Side-chain recognition between an antibody Fv and fission yeast protein C338.12

The target is the uncharacterized protein C338.12 of Schizosaccharomyces pombe, and the binder is an antibody Fv. Every structure and binding outcome here is a computed prediction, and none comes from an experiment.

Target sequence: MSQKSYIVQLKDSVDPASMDKIKSDLEASGAKIGHTYDTVFKGFSVSLPENAVDALSAHPEIQHFEPDQEMHTMKKD

Starting design: VH: QVQLVQSGAEVKKPGASVKVSCKAFGYNFTFAFIHWVRQAPGQGLEWVGWILALFDLTRYAQKFQGRVTMTRDTSISTAYMELSRLRSDDTAVYYCARSRKIHHAFGPSWGQGTMVTVSS VL: DIQMTQSPSSVSASVGDRVTIACQASQYIGNYLNWYQQRPGKAPQLLIYAASNLQSGVPSRFSGSGSGTDFTLTINSLQPEDFATYYCQQGTSEPTTFGGGTKLEIK

Backbone model:
């Protein structure tokens, strides 16, 4: 199963310990945590197998997630 | 080969507790939803709840809330269901099953079932 | 909770017959309806998911149809190994619920 990167947004009310536990649980599963976000929204990027993505939706502190899309060099209007 | 293997049959008295295990082979236990479904003798199927090993998250049917606890040990790929304050109408075969994302279907992996008999 | 009503509760049929089993949900469930076969003394096995999709390894004589609240499992050309109880199950909301079952007896 190929790995795919996701941007995970947590609830604004999440505390640092809960965010750390979510990331730690994911790392223990073999996922790779990328960037951590804390200015515009609380969250992180993570690489997961596609068959694992449903597990993200089960966590009560995860508000939203989406594929981490690559930047395109094409101009768009 | 994907398999779920459950612990053996149990005989209990009313008021006791029972803990059933479900060991997974051949797939990534950590990302799986493990459901528990029971079947009283000669009766249909009844959902008890699920556990997700990744986050140690559980959800229980309201009927069992307060009497059921689901746990897991990821190091041995094993889920557990403990039912307390047993009564005679808890007599059933208890199955574990892996859910599929698509329409929350159970399977193809089901455990073989664990008979729990509650009698005075 | 969503109630799932199966009919008939039992049916007796001969090898080669066509058998249909109905399942009705108490409220709209879209196509989130699954069918299981349970042989005596065995765990249930998934036959059909999402109303009409045949699980890998299930013979093509099994088919499912319907959407919304009314669903049908069909067995074309019944075989001796099809002696079993069949359950429908809704997958839209918790608690996920099952129909009462249909026992298929082969003459």
């Amino acid at each position: 199963m190929s790995q795919k990167s996701y941007i995970v947004q947590l609830k604004d009310s999440v505390d640092p310990a809960s965010m750390d536990k979510i990331k730690s649980d994911l790392e223990a599963s073999g996922a790779k945590i990328g960037h951590t976000y804390d200015t515009v929204f609380k969250g992180f990027s993570v690489s997961l197998p596609e068959n694992a993505v449903d597990a993200l939706s089960a966590h009560p502190e995860i508000q939203h997630f989406e594929p981490d899309q690559e930047m395109h060099t094409m101009k768009k209007d | 080969q994907v398999q779920l293997v459950q612990s053996g049959a149990e005989v209990k008295k009313p008021g006791a507790s029972v803990k059933v295990s479900c060991k997974a082979f051949g797939y990534n236990f950590t990302f799986a939803f493990i459901h528990w479904v029971r079947q009283a003798p000669g009766q249909g199927l009844e959902w008890v709840g699920w556990i997700l090993a990744l986050f140690d998250l559980t959800r229980y049917a309201q009927k069992f809330q307060g009497r059921v606890t689901m746990t897991r040990d990821t190091s041995i790929s094993t889920a557990y269901m403990e039912l307390s304050r047993l009564r005679s109408d808890d007599t059933a075969v208890y199955y574990c099953a892996r859910s599929r994302k698509i329409h929350h279907a159970f399977g193809p992996s089901w455990g073989q079932g664990t008979m729990v008999t509650v009698s005075s | 909770d969503i109630q799932m009503t199966q009919s008939p509760s039992s049916v007796s049929a001969s090898v080669g017959d066509r058998v249909t089993i109905a399942c009705q949900a108490s409220q709209y469930i879209g196509n989130y309806l699954n069918w299981y076969q349970q042989r005596p003394g065995k765990a249930p096995q998934l036959l059909i998911y999402a109303a009409s999709n045949l699980q890998s390894g299930v013979p093509s004589r099994f088919s499912g149809s319907g959407s919304g609240t009314d669903f049908t499992l069909t067995i074309n050309s019944l075989q001796p190994e099809d002696f079993a109880t069949y359950y429908c199950q809704q997958g839209t909301s918790e608690p996920t619920t099952f129909g009462g079952g249909t026992k298929l007896e082969i003459k």

Residues are numbered sequentially along each chain, not by an antibody scheme. The starting design rests its heavy-chain loops on two helical stretches of the target, around Ile22 to Ser29 and Asn51 to Ala58, and on the adjoining loops. CDR-H1 supplies Thr30, Phe31 and Phe33, CDR-H2 supplies Leu52, Leu54, Phe55 and Leu57, and CDR-H3 adds Lys101. The light chain makes no steady contact. Each trial modifies the working design, meaning the best one so far.

Trial 1. Heavy-chain Leu57→Ile reshapes a side chain that lies against target Ala58, His59 and Pro60. The predicted comparison with the working design is a tie, and leucine stays. Isoleucine keeps Ala58 and His59 but misses Pro60, which suggests that a similar aliphatic group serves about as well.

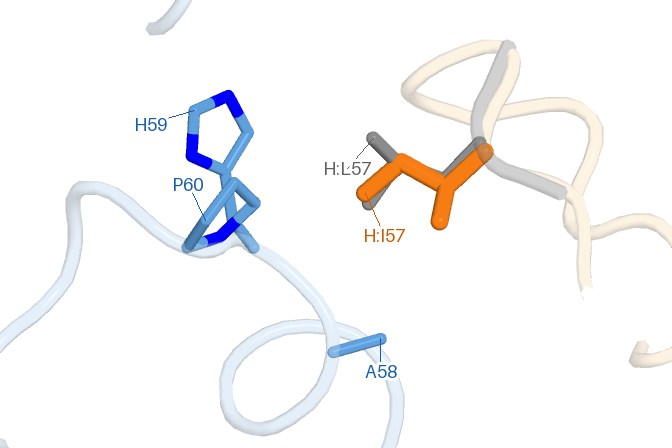
Heavy-chain Leu57→Ile, with the old side chain in gray, the new one in orange, and target Ala58, His59 and Pro60 in blue. The close-ups each come from a single predicted structure, whose polar contacts are dashed; some don't hold up in repeat predictions, and the text doesn't count them.

Trial 2. Heavy-chain Phe31→Leu/Phe33→Asn/Leu57→Tyr/Lys101→Asn involves all three heavy-chain loops. Phe31 touches target Ser29, Leu48, Pro49 and Ala52; Phe33 covers Asp54, Ala55 and Ala58; Leu57 meets Ala58 through Pro60; and Lys101 leans on Asp54. The set greatly weakens predicted binding and is dropped. No reliable pose emerges. Losing two aromatic rings is a plausible cause, but no single substitution can be blamed.

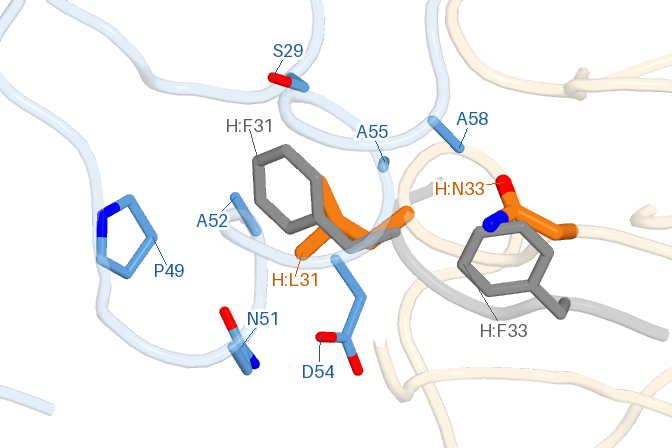
Heavy-chain Phe31→Leu/Phe33→Asn, with target residues including Ser29, Pro49, Asp54 and Ala58.

Trial 3. Heavy-chain Lys101→Tyr puts a ring in place of the lysine beside target Asp54. Under this substitution, modelled binding is essentially unaffected, so lysine remains. Tyrosine also reaches target Ser57 and Ala58, and heavy-chain Arg100 forms a salt bridge with Asp54, while heavy-chain Leu57 loses Ala58. Added contacts need not bring a net gain.

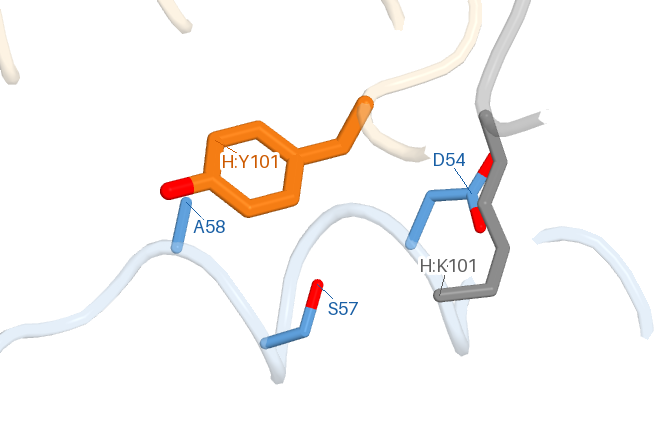
Heavy-chain Lys101→Tyr near target Asp54, Ser57 and Ala58, with the old binder laid onto the new pose.

Trial 4. Heavy-chain Phe55→Asn replaces the ring that sits among target Ile22, Asp25, Leu26 and His59. The predicted advantage goes to the working design by a wide margin. The variant cannot be placed with confidence, probably because a small polar amide cannot cover this largely nonpolar patch.

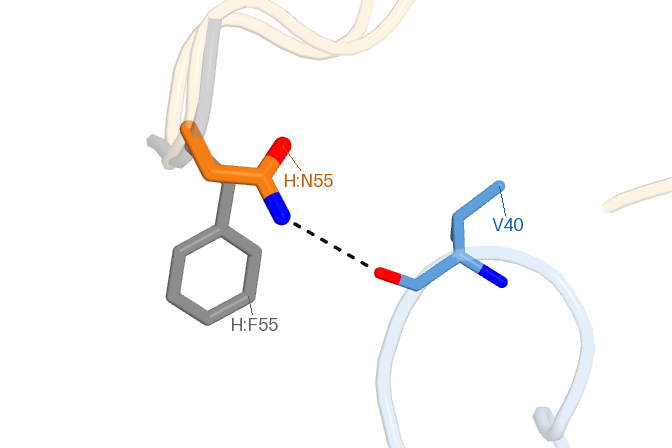
Heavy-chain Phe55→Asn and target Val40, with the old binder superimposed on the new pose.

Trial 5. Heavy-chain Asn28→Ser/Ile34→Leu/Ala105→Ser and light-chain Ser93→Tyr alter residues with no steady target contact. Together they have no clear effect on computed binding and are not kept. Ser28 grazes target Asn51, which heavy-chain Phe31 and Arg100 now also meet, the latter with a hydrogen bond to its backbone. Heavy-chain Lys101 leaves target Asp54, so gains and losses may cancel.

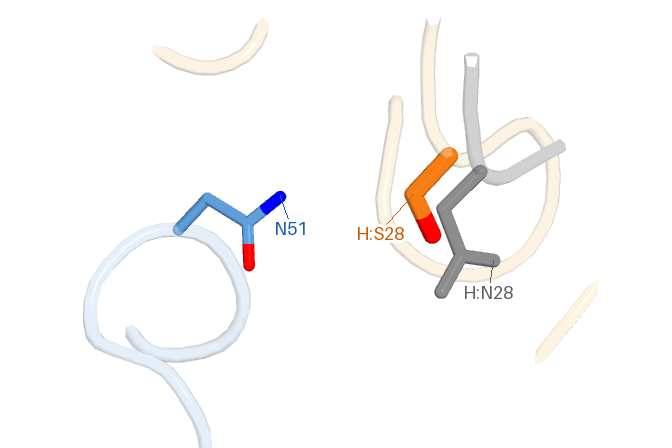
Heavy-chain Asn28→Ser beside target Asn51.

Trial 6. Heavy-chain Leu57→Ser shortens the side chain facing target Ala58, His59 and Pro60. With serine, predicted binding is far worse, and leucine is retained. No dependable pose is found. Serine presumably offers too little hydrocarbon to stand in for leucine or isoleucine.

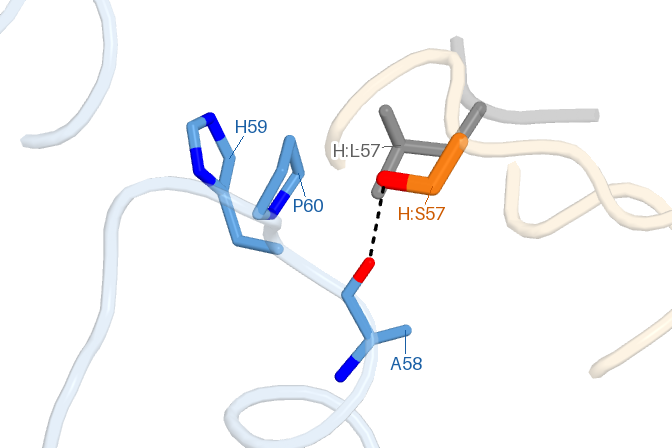
Heavy-chain Leu57→Ser, with target Ala58, His59 and Pro60.

Trial 7. Heavy-chain Ala105→Pro and light-chain Thr92→Tyr change CDR-H3 and CDR-L3 positions that lack steady contact with the target. Against the working design the prediction is a tie, and neither is adopted. The new residues also stay clear of the target, which probably explains the tolerance.

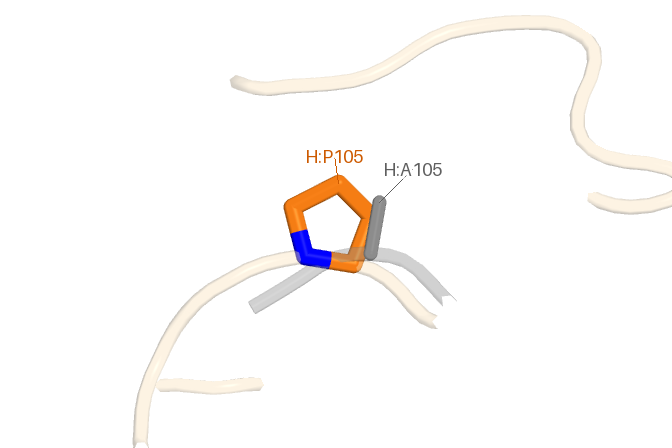
Heavy-chain Ala105→Pro, with no target residue close enough to be drawn.

Trial 8. Heavy-chain Phe31→Met/Phe55→Arg exchanges two rings for flexible chains. The first ring touches target Ser29, Leu48, Pro49 and Ala52, and the second Ile22, Asp25, Leu26 and His59. The pair sharply weakens modelled binding and is discarded. The pose is uncertain. Any attraction between arginine and Asp25 apparently fails to repay the lost packing, though the two effects cannot be separated.

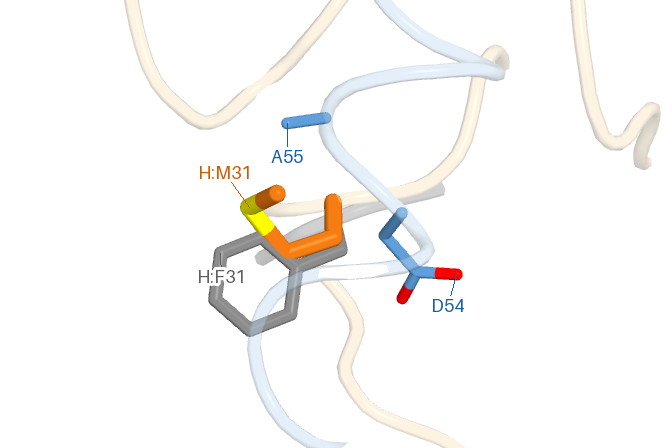
Heavy-chain Phe31→Met with target Asp54 and Ala55, the old binder overlaid on the new pose.

Trial 9. Heavy-chain Phe31→Asp brings a negative charge to the site bordered by target Ser29, Leu48, Pro49 and Ala52. Under this change, binding is expected to be much worse, and phenylalanine stays. No convincing complex results. A short carboxylate would likely shed water here without finding a compensating charge.

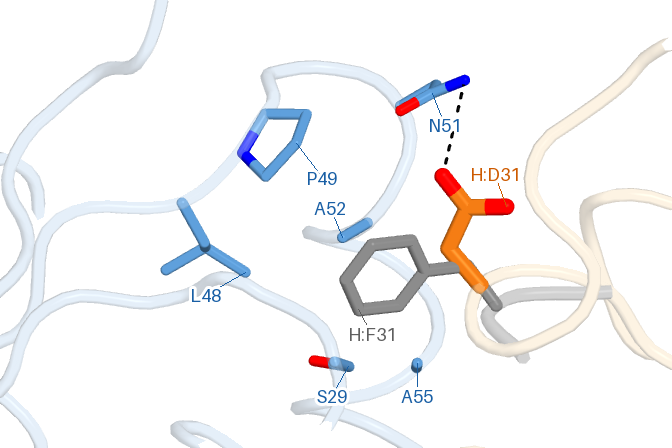
Heavy-chain Phe31→Asp, with target residues including Ser29, Leu48, Pro49 and Ala52.

Trial 10. Heavy-chain Leu57→His sets an imidazole where leucine meets target Ala58, His59 and Pro60. The working design holds a large predicted advantage and is kept. The variant has no well-defined pose. Since histidine has ample bulk, the position seems to need aliphatic character as well as size.

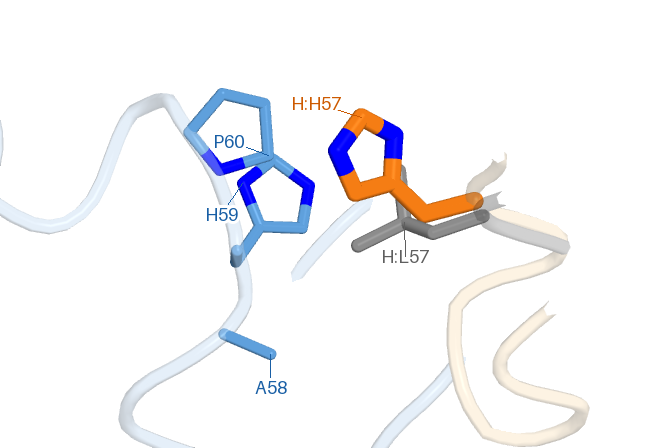
Heavy-chain Leu57→His, with target Ala58, His59 and Pro60.

Trial 11. Heavy-chain Thr30→Phe enlarges a CDR-H1 residue that touches only target Ser29. The substitution greatly improves predicted binding and enters the working design. The ring spans target Ala28 and Ser29, and neighbouring heavy-chain Phe31 gains target Ala55. The small side chains at this helix end probably leave room for a broad ring to lie close.

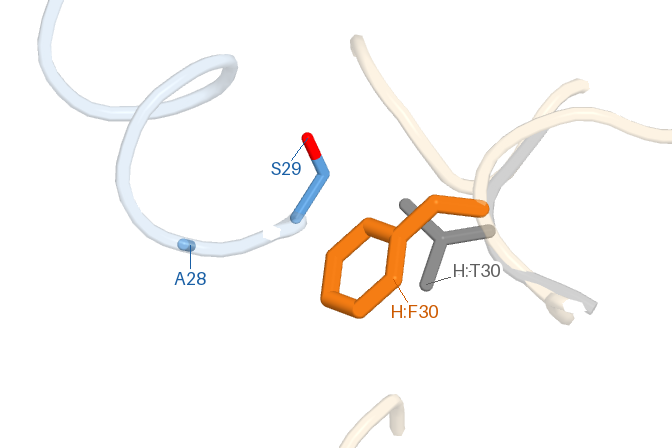
Heavy-chain Thr30→Phe, with target Ala28 and Ser29.

Trial 12. Heavy-chain Phe31→Tyr/Arg100→Leu adds a hydroxyl to the ring contacting target Ser29, Leu48, Pro49, Ala52 and Ala55, and replaces an arginine that only brushes Asp54. With this pair, computed binding is better, and both are carried forward. Tyr31 hydrogen-bonds to the side chain and backbone of Ser29 but gives up Leu48 and Ala55. Leu100 lightly touches target Asn51 and Asp54. Either substitution could account for the gain.

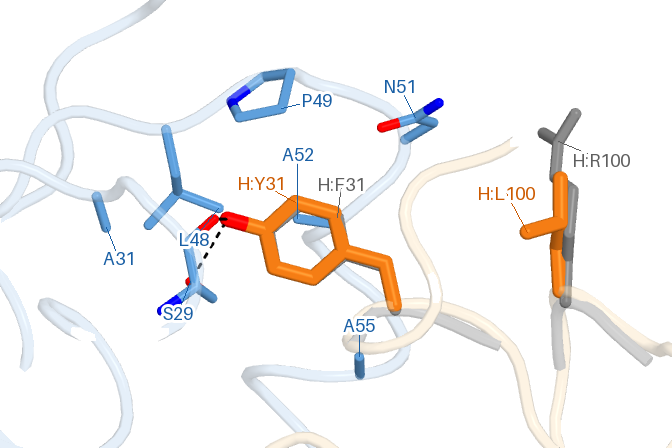
Heavy-chain Phe31→Tyr/Arg100→Leu, with target residues including Ser29, Pro49, Asn51 and Ala52.

Trial 13. Heavy-chain Tyr31→Phe removes the hydroxyl bonded to target Ser29 while leaving heavy-chain Leu100 in place. Variant and working design are predicted to tie, so tyrosine stays. The hydrogen bonds vanish, the ring regains target Leu48, and Leu100 settles against target Asn51. The hydroxyl thus appears dispensable, which points to Arg100→Leu as the likelier source of the preceding gain.

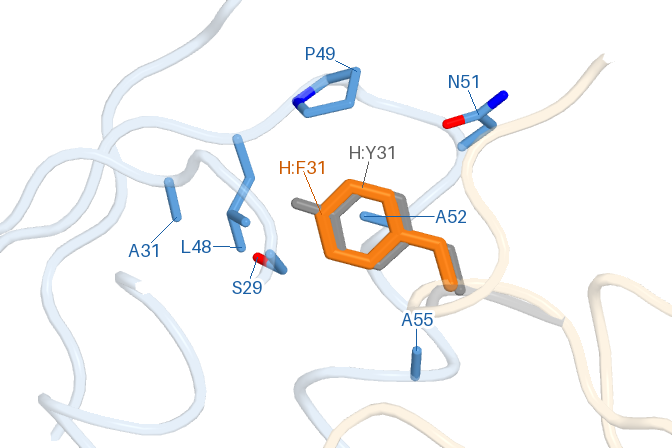
Heavy-chain Tyr31→Phe, with target residues including Ser29, Leu48, Pro49 and Ala52.

Trial 14. Heavy-chain Phe30→Val/Phe33→Glu replaces one ring on target Ala28 and Ser29 and another on Asp54, Ala55 and Ala58. The pair severely weakens predicted binding and is rejected. Valine scarcely reaches Ser29, glutamate only skims Ala58, and heavy-chain Asn28 loses a hydrogen bond to the Ser29 backbone. Reduced packing and repulsion between glutamate and Asp54 may both contribute.

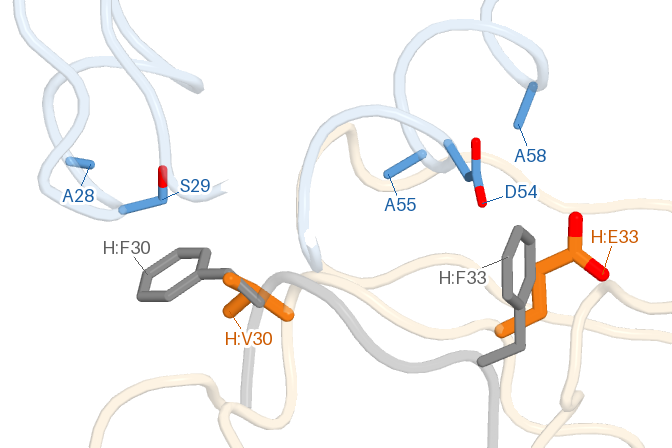
Heavy-chain Phe30→Val/Phe33→Glu, with target Ala28, Ser29, Asp54, Ala55 and Ala58.

Trial 15. Heavy-chain Leu57→Lys introduces a charge where leucine now rests on target Ala58 and Pro60. With lysine, modelled binding is far worse, and the working design stands. Lysine retains only Ala58, and heavy-chain Phe55 loses target Ile22 and Leu26. Accommodating the charge seems to disturb the neighbouring CDR-H2 packing.

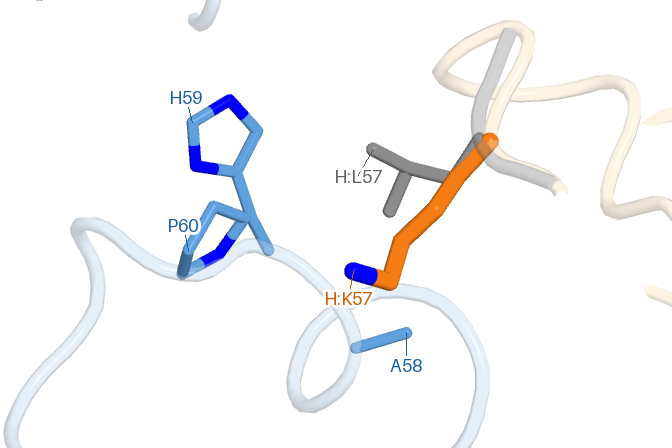
Heavy-chain Leu57→Lys, with target Ala58, His59 and Pro60.

Trial 16. Heavy-chain Asn28→His/Leu54→Tyr changes the asparagine bonded to the target Ser29 backbone and the leucine lying on target Leu26 and Ala55. The prediction strongly favors the working design, which is unchanged. No trustworthy pose is obtained. Tyrosine may be too large for the space between the helices, but a lost hydrogen bond could also matter.

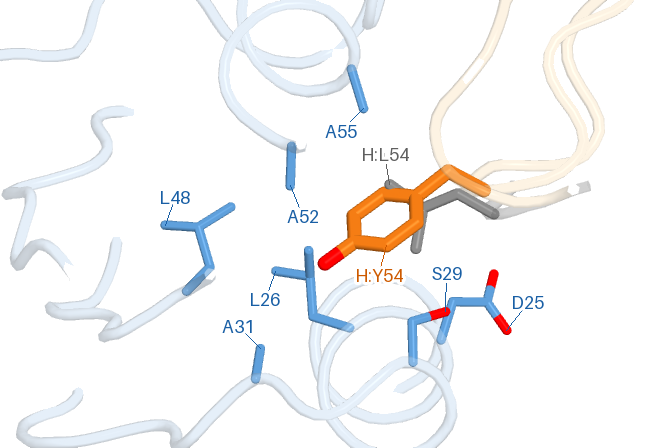
Heavy-chain Leu54→Tyr, with target residues including Asp25, Leu26, Ser29 and Ala55.

Trial 17. Heavy-chain Leu57→Ile/Gly107→Leu is combined with light-chain Gly91→Ser/Thr96→Tyr. Of the old residues, only Leu57 steadily touches the target, at Ala58 and Pro60. The combination improves predicted binding and becomes the working design. Ile57 keeps Ala58, and the other three make no steady contact. Heavy-chain Ile102, however, now lies against target Asp54 and Ala58 and hydrogen-bonds to Asp54 through its own backbone, while heavy-chain Lys101 draws back. The substitutions may reposition CDR-H3 indirectly, although none can be credited alone.

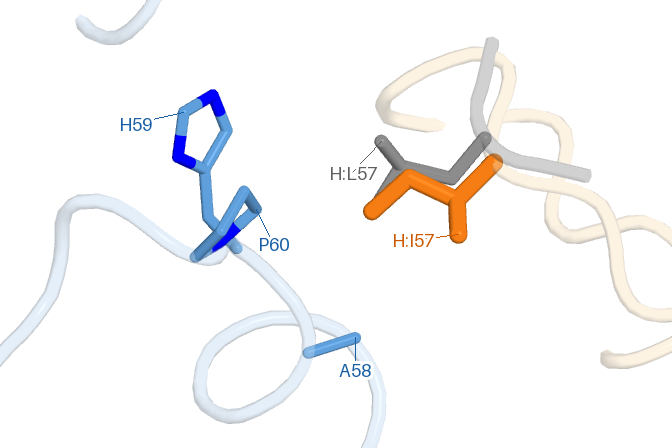
Heavy-chain Leu57→Ile, with target Ala58, His59 and Pro60.

Trial 18. Heavy-chain Phe55→His/Lys101→Val alters the ring now contacting target Ile22, Asp25, Leu26, Leu56 and His59, along with a lysine that just grazes Asp54. Under these substitutions, computed binding is much worse, and neither is kept. The pose is unresolved. A more polar residue at position 55 is the likelier cause, in line with the asparagine variant, though valine is not tested alone.

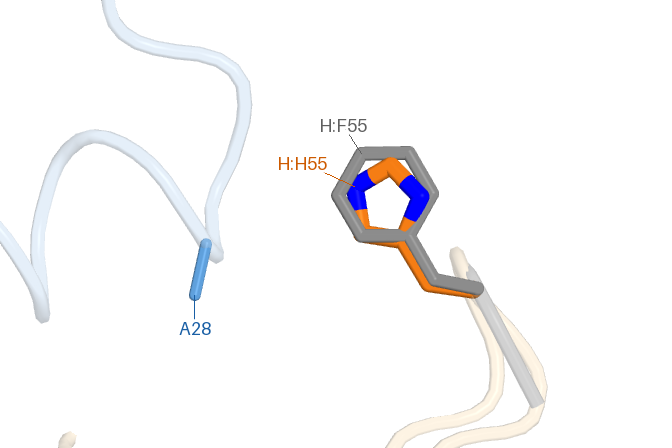
Heavy-chain Phe55→His and target Ala28, with the old binder laid onto the new pose.

The best design overall comes from trial 17 and is predicted to bind far better than the start. It carries heavy-chain Thr30→Phe/Phe31→Tyr/Leu57→Ile/Arg100→Leu/Gly107→Leu and light-chain Gly91→Ser/Thr96→Tyr.

Final design: VH: QVQLVQSGAEVKKPGASVKVSCKAFGYNFFYAFIHWVRQAPGQGLEWVGWILALFDITRYAQKFQGRVTMTRDTSISTAYMELSRLRSDDTAVYYCARSLKIHHAFLPSWGQGTMVTVSS VL: DIQMTQSPSSVSASVGDRVTIACQASQYIGNYLNWYQQRPGKAPQLLIYAASNLQSGVPSRFSGSGSGTDFTLTINSLQPEDFATYYCQQSTSEPYTFGGGTKLEIK

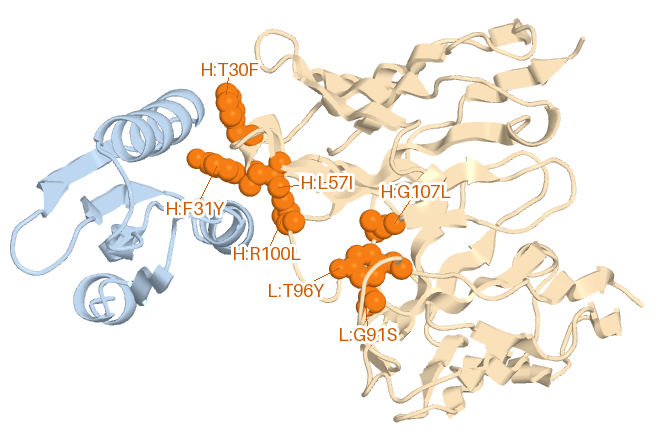
The whole final complex, with the target in pale blue, the binder in pale orange, and side chains that differ from the start as orange spheres.

For this target, the predictions favor a broad aromatic and aliphatic heavy-chain surface across both helices. In CDR-H1 they favor phenylalanine at 30, over target Ala28 and Ser29, and either phenylalanine or tyrosine at 31. In CDR-H2 they favor phenylalanine at 55, against target Ile22 and Leu26, and leucine or isoleucine at 57, beside target Ala58. Heavy-chain Phe33, Leu52 and Leu54 complete the surface around target Ala55, though Phe33 and Leu54 are varied only in combinations and Leu52 not at all. Hydrogen bonds from heavy-chain Asn28 to target Ser29 and from the heavy-chain Ile102 backbone to target Asp54 accompany this packing, and residues outside the interface may help to arrange CDR-H3.

The predictions disfavor aspartate at heavy-chain position 31 and polar or charged side chains at 55 and 57. Combinations that remove the contacting rings or enlarge position 54 also fare poorly, and an extra hydrogen bond or salt bridge does not by itself ensure better predicted binding.